# Designing a minibinder against a gamma-butyrobetaine hydroxylase-like domain

The target is a bacterial gamma-butyrobetaine hydroxylase-like N-terminal domain-containing protein, possibly represented here by a single domain.

Target sequence: MVLVKKKAKPEKIILSEDIYILWRDGHESHISYFDLRDACPCASCVDELSGEKTLDSNTIPKDIRPLKSEYVGNYALRVYWSDKHDTGIFHYKMLRDFEKST

Starting design, an 88-residue minibinder: GPPFEIYMEPFENENGLYFNFRVRGLRASREEITEAIEARLRAQGVATLLVRSQLEAILEDAEEEGYNELEFEYDAAHAQIIKVRARQ

Backbone model:
Amino acid sequence: MVLVKKKAKPEKIILSEDIYILWRDGHESHISYFDLRDACPCASCVDELSGEKTLDSNTIPKDIRPLKSEYVGNYALRVYWSDKHDTGIFHYKMLRDFEKST
Amino acid sequence: GPPFEIYMEPFENENGLYFNFRVRGLRASREEITEAIEARLRAQGVATLLVRSQLEAILEDAEEEGYNELEFEYDAAHAQIIKVRARQ
């Protein structure tokens, strides 16, 4: 029997005290706003030549929160942060594996 | 492997340099398509380290859904793929 793998696709995303994601395979994720903002993958936060993080975590407001989010195709979530940072695009695979990589 | 075509057009506005990509022939190897896109960006002096995983994600999804054509916009200043569309 061949196991059928489901893609890491969100069923529901709720922005409350953290980012809650219900995935279509039934998995659930809770990701703190600070941790996600701190992991922003854009070239303002990560050096594009080396892949090294350049964002200084101390510059992130302790009360950071999303102002809004939007889907990017079927692949990612763009988050508009309360510190006015809006270039962060978080692929669903990154979000799904977030706690494993942190 | 199967043939594919890449069209790339740079454009710039007040927010920086962008690239519009159209890729046709998504039945071809994702690795070959990714390498060809990266080569086009490198020819423009654009670093490609951060774009690779993004390309892999959108190409994998397009292949699974059976799409043959992909359009996207690349924000070079922030190394982020935006405005993704796919079709048969």

The site on the target takes in a loop from Pro41 to Gly51, a strand surface bearing Tyr75, Ile89 and His91, and two loop lysines, Lys7 and Lys9. All structures and binding outcomes here are computed, not measured. Each variant is made from the running best, initially the starting design, and a change is carried forward only where stated.

1. Next to the running best, the L50R variant is predicted to bind the target worse. Leu50, in the binder's second helix, rests against target Ala43, Val46 and Glu48. With arginine the complex cannot be modelled reliably. A long, charged side chain probably suits this partly nonpolar patch poorly, despite the nearby glutamate.

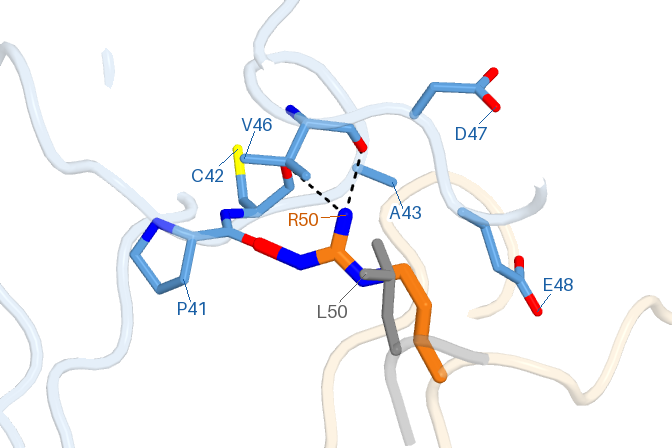
L50R near target Ala43, Val46 and Glu48, with the old side chain gray, the new one orange and target residues blue. Only one of the repeated predictions is pictured each time, with dashes for its possible hydrogen bonds; a bond that most other predictions lack is treated as absent in the text.

2. After I58W, the binder is expected to bind more loosely. Ile58, also in the second helix, lies against target Tyr75, whereas the tryptophan variant has no dependable placement. The indole may be too bulky for the space beside the tyrosine ring.

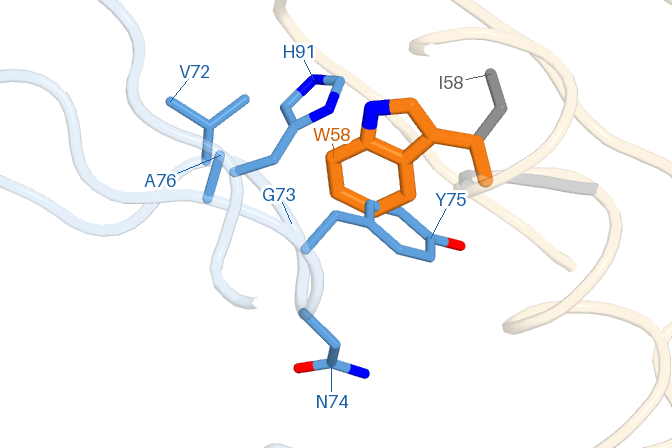
I58W laid onto the earlier design's pose, with target Val72, Asn74, Tyr75 and His91.

3. Variant L50W is predicted to lower affinity. It replaces the leucine touching target Ala43, Val46 and Glu48, and the binding arrangement becomes uncertain. Since both arginine and tryptophan fare worse, size and shape may matter here as well as hydrophobicity.

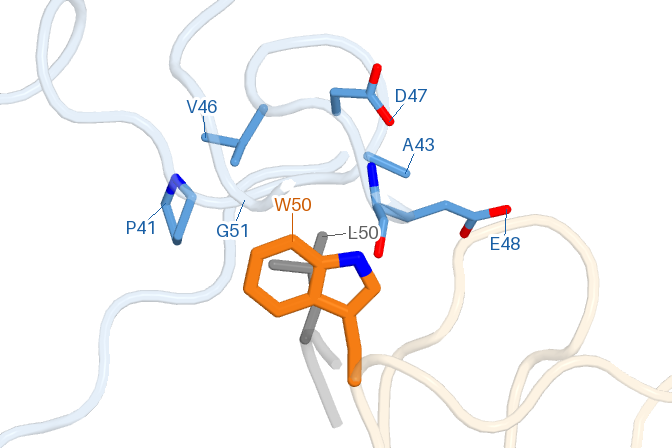
L50W beside target Pro41, Ala43, Val46 and Glu48.

4. Compared with the running best, the L49Y variant has weaker computed binding. The binder's Leu49, in the second helix, meets target Ser50. No trustworthy pose emerges with tyrosine, so a poor fit of its ring against the target loop is only an inference.

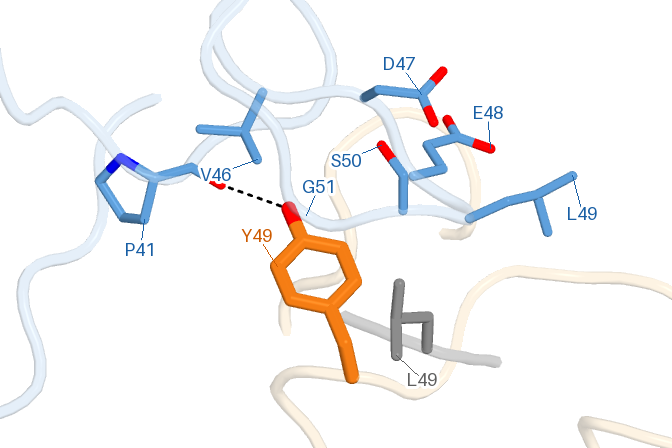
L49Y alongside the target loop from Val46 to Gly51.

5. After H78R, the binder is predicted to hold the target more loosely. Its loop residue His78 forms a backbone-to-backbone hydrogen bond with target Ala43 and leans on target Thr87. Arginine could in principle keep that bond, but its pose is uncertain, and the compact ring may simply fit better.

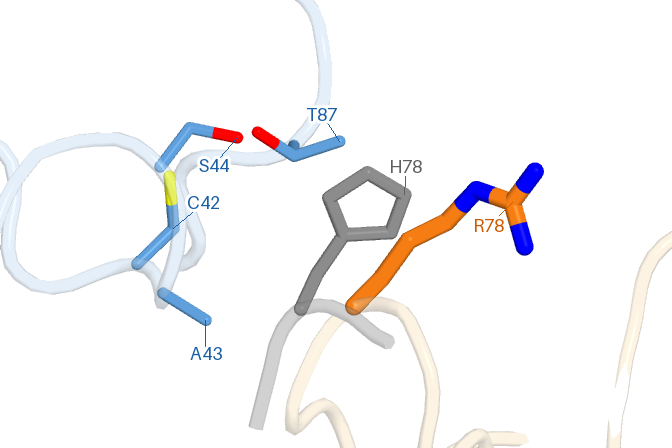
H78R with target Cys42, Ala43, Ser44 and Thr87.

6. Variant A47P is predicted to enhance affinity greatly. In a binder loop, Ala47 touches target Glu48, and proline keeps that contact while also reaching target Leu49. Its ring adds nonpolar surface and restricts the backbone, which may steady the approach to the second helix. This variant becomes the running best.

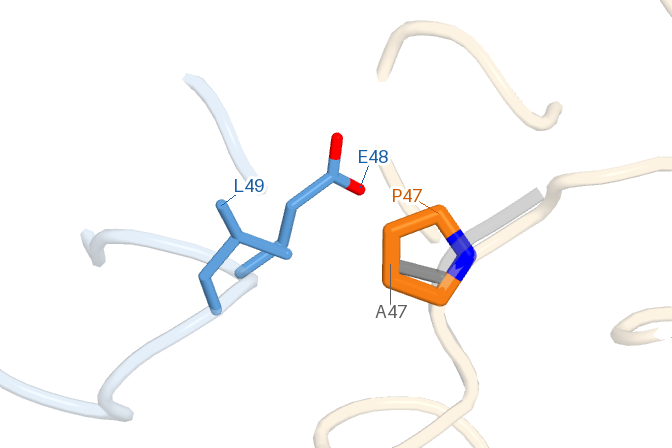
A47P beside target Glu48 and Leu49.

7. Next to the running best, the I82P variant is predicted to bind far better. The binder's loop residue Ile82 sits against target Ile89, whereas proline only grazes target Val72, Arg78 and Ile89. These contacts do not explain the gain, though proline may hold the loop in a shape suited to binding. The running best now carries A47P and I82P.

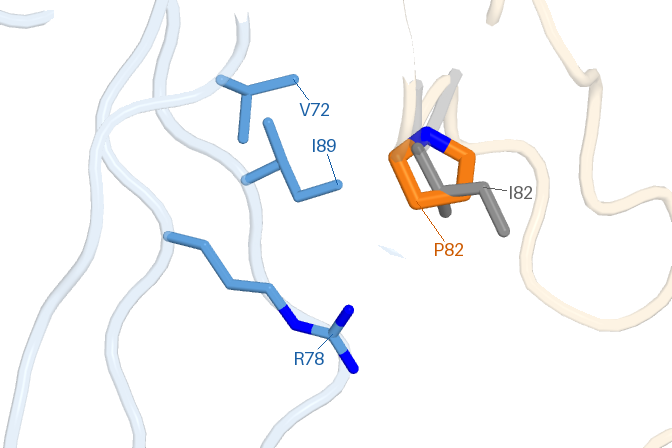
I82P among target Val72, Arg78 and Ile89.

8. After S29P, the binder is expected to bind about as before. Neither serine nor proline makes a lasting target contact from this loop position, which suggests that the value of a proline depends on where it sits. Ser29 stays.

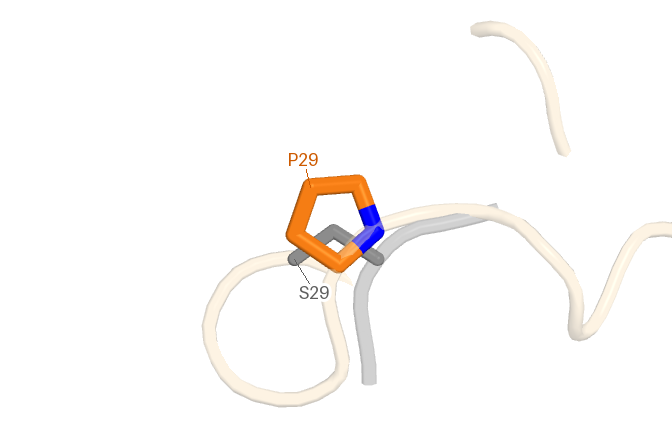
S29P, with no target residue close enough to be drawn.

9. Variant A77K is predicted to leave affinity roughly unchanged. In this binder loop, alanine and lysine alike only brush target Ala43, so the added length and charge probably extend into solvent. The change is not kept.

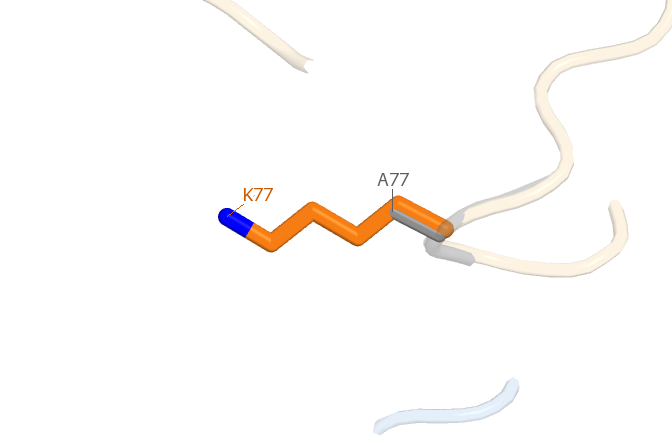
A77K, with no target residue within drawing distance.

10. Against the running best, the D61Y variant has far weaker computed binding. Asp61, in the second helix, forms a salt bridge with target Lys9. Tyrosine trades it for contact with target Asn74, and the hydrogen bond from binder Ser53 to target His91 also disappears. The new packing apparently cannot replace these polar interactions.

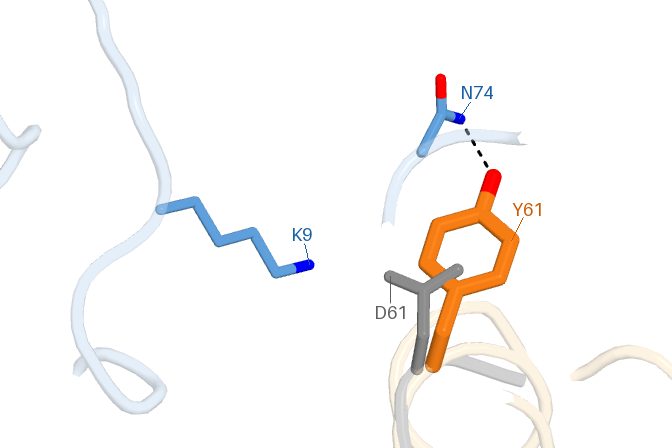
D61Y with target Lys9 and Asn74.

11. After E64L, predicted binding is much the same. Glu64, further along that helix, lies against target Lys7, while leucine merely skims target Val4 and Lys5. The lysine contact therefore seems to contribute little, but with no gain Glu64 stays.

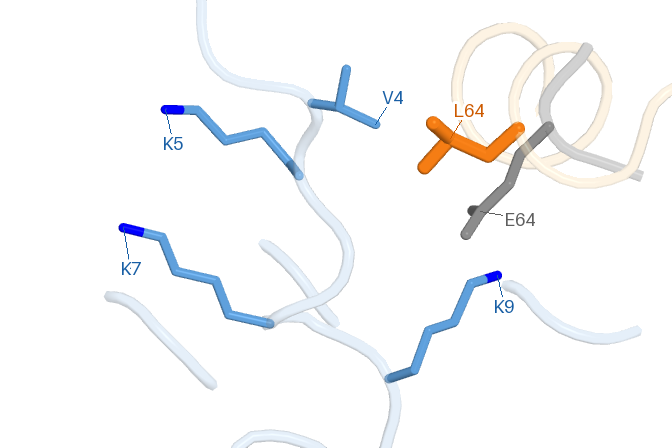
E64L near target Val4, Lys5, Lys7 and Lys9.

12. Variant P82M is predicted to lower affinity sharply. Proline's light contacts with target Val72, Arg78 and Ile89 give way to a complex with no reliable pose. Both isoleucine and methionine fall well short of proline, supporting the inference that this binder position acts through backbone shape.

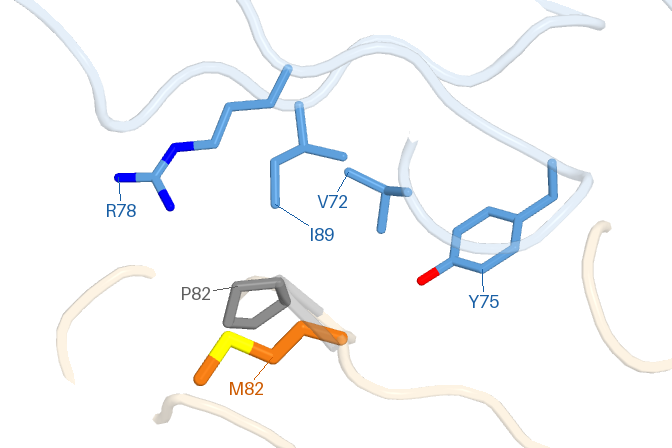
P82M among target Val72, Tyr75, Arg78 and Ile89.

13. Next to the running best, the L50V variant is predicted to bind far worse. Valine keeps leucine's contact with target Glu48 but no longer reaches target Ala43 or Val46. Taken with the arginine and tryptophan variants, this suggests a close fit to leucine, with larger and smaller side chains both disfavored.

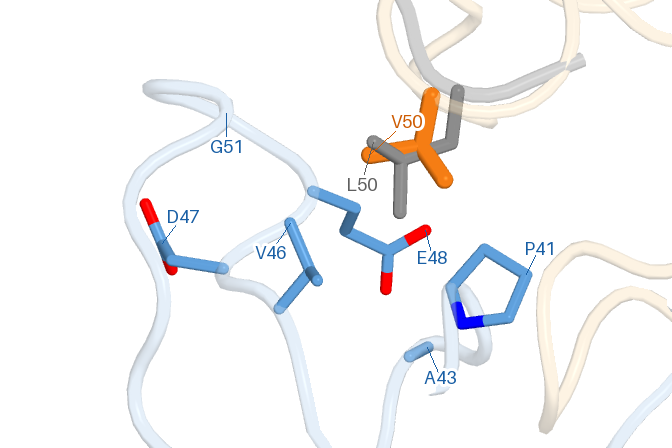
L50V beside target Ala43, Val46 and Glu48.

14. After K83H, the binder is expected to bind much more loosely. Lys83, in its fourth strand, only grazes target Val72, and histidine makes no persistent contact. Elsewhere, binder Gln54 gains contact with target His91, but binder Ser53 and Ala57 lose theirs, and binder Ile81 loses its backbone hydrogen bond to target Tyr75. The change may shift how the binder sits.

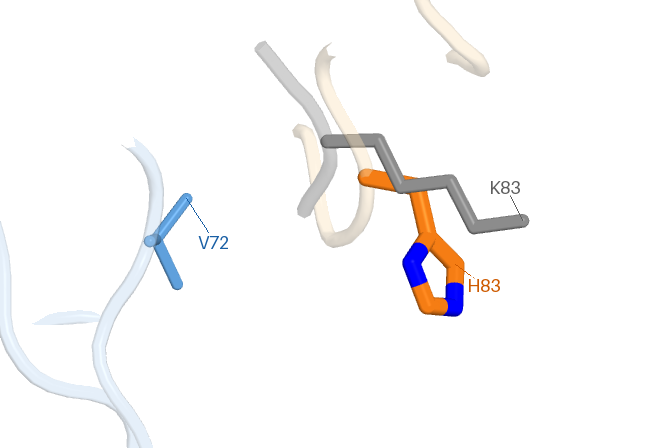
K83H near target Val72.

15. Variant E60W is computed to be affinity-lowering. Glu60, in the second helix, scarcely reaches target Lys7, whereas tryptophan lies against target Lys6 and Lys7. The added contact does not account for the loss, but removing a negative charge near these lysines might.

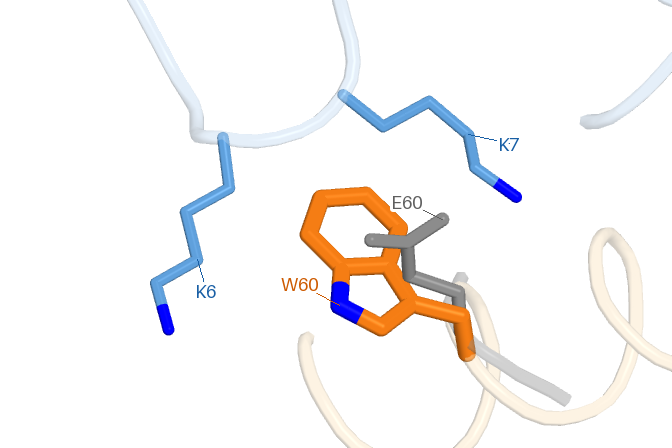
E60W with target Lys6 and Lys7.

16. Compared with the running best, the A79E variant is predicted to bind worse. The binder's loop residue Ala79 lightly touches target Ala43 and Glu48. Glutamate presses against both, bringing two negative charges close together. Their repulsion may outweigh the new hydrogen bonds from binder Gln54 to target Tyr75 and from binder Gln80 to the backbone of target Pro41.

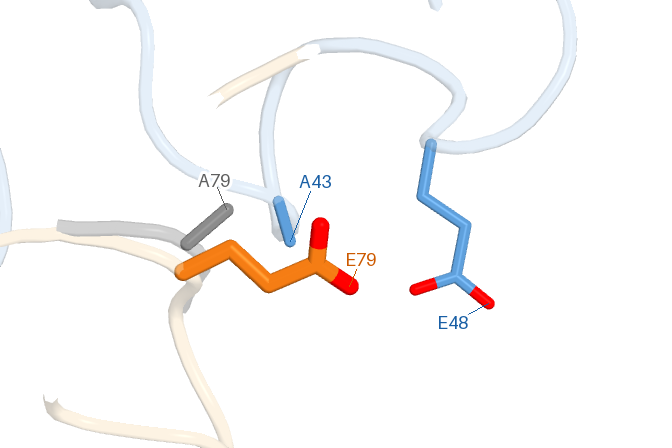
A79E beside target Ala43 and Glu48.

17. After I81F, the binder is expected to bind about as well as before. This loop position keeps its backbone hydrogen bond to target Tyr75, which may explain the tolerance. Binder Leu49 gains contact with target Glu48, while binder Leu50 parts from target Ala43 and binder Ser53 loses its bond to target His91. Ile81 is retained.

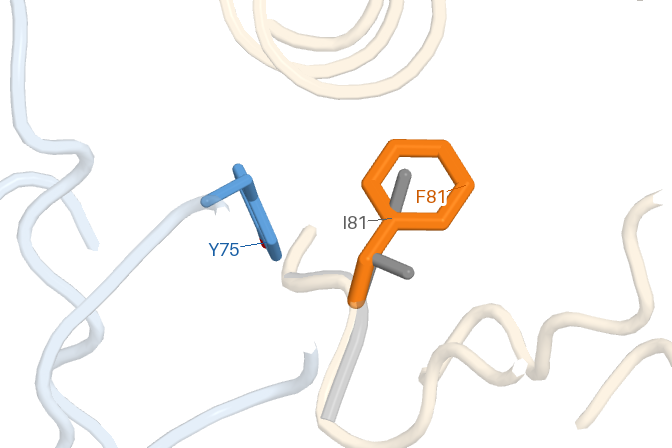
I81F next to target Tyr75.

18. Variant L49Y, now made with both prolines present, is predicted to lower affinity greatly. The binder's leucine touches only target Ser50. Tyrosine spreads over target Leu49, Ser50 and Gly51 and hydrogen-bonds to the Ser50 backbone. These richer contacts leave the loss unexplained, although its direction agrees with variant 4.

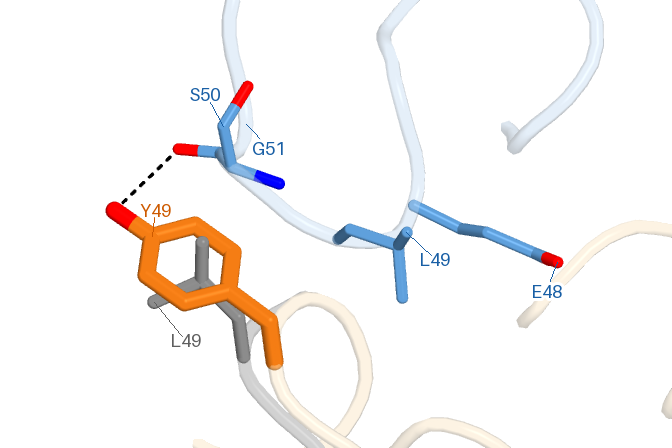
L49Y against target Glu48, Leu49, Ser50 and Gly51.

The best design overall is variant 7, which carries A47P and I82P. It is predicted to bind far better than the start, and its interface is modelled with confidence.

Final sequence: GPPFEIYMEPFENENGLYFNFRVRGLRASREEITEAIEARLRAQGVPTLLVRSQLEAILEDAEEEGYNELEFEYDAAHAQIPKVRARQ

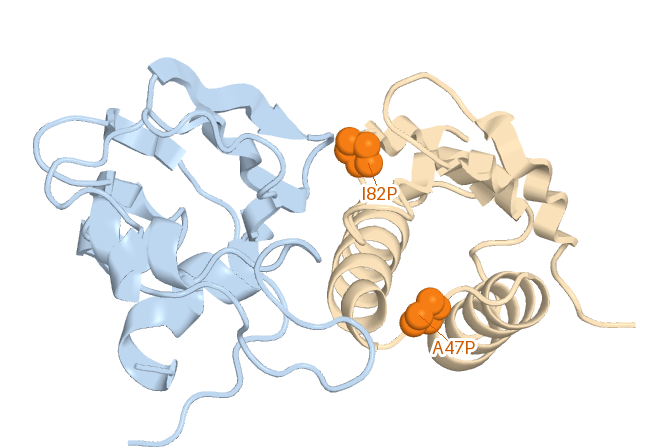
The final complex, with the target pale blue, the binder pale orange and the side chains changed by A47P and I82P as orange spheres.

Along the target loop from Pro41 to Gly51, the predictions favor proline at binder position 47 and leucines at 49 and 50. Against the target strands they favor Ile58 over tryptophan, and Pro82, probably for the shape it gives its loop. That binder loop hydrogen-bonds through His78, Gln80 and Ile81 to target Ala43, Ile89 and Tyr75, respectively. Near the target lysines they favor acidic side chains, namely binder Glu60 and especially Asp61. In the final model, binder Glu65 also pairs with target Lys9, Ser53 and Ala57 meet target His91, and Val84 meets target Tyr75, although these binder positions, like Gln80, are untested.

The predictions disfavor aromatic bulk at binder positions 49, 50, 58, 60 and 61, valine at 50, arginine at 50 or 78, histidine in place of Lys83, and a negative charge at 79 beside target Glu48. They tolerate the changes tried at 29, 64, 77 and 81. Overall, they appear to reward well-fitted side chains, complementary charge and restrained interface loops more than added contact alone.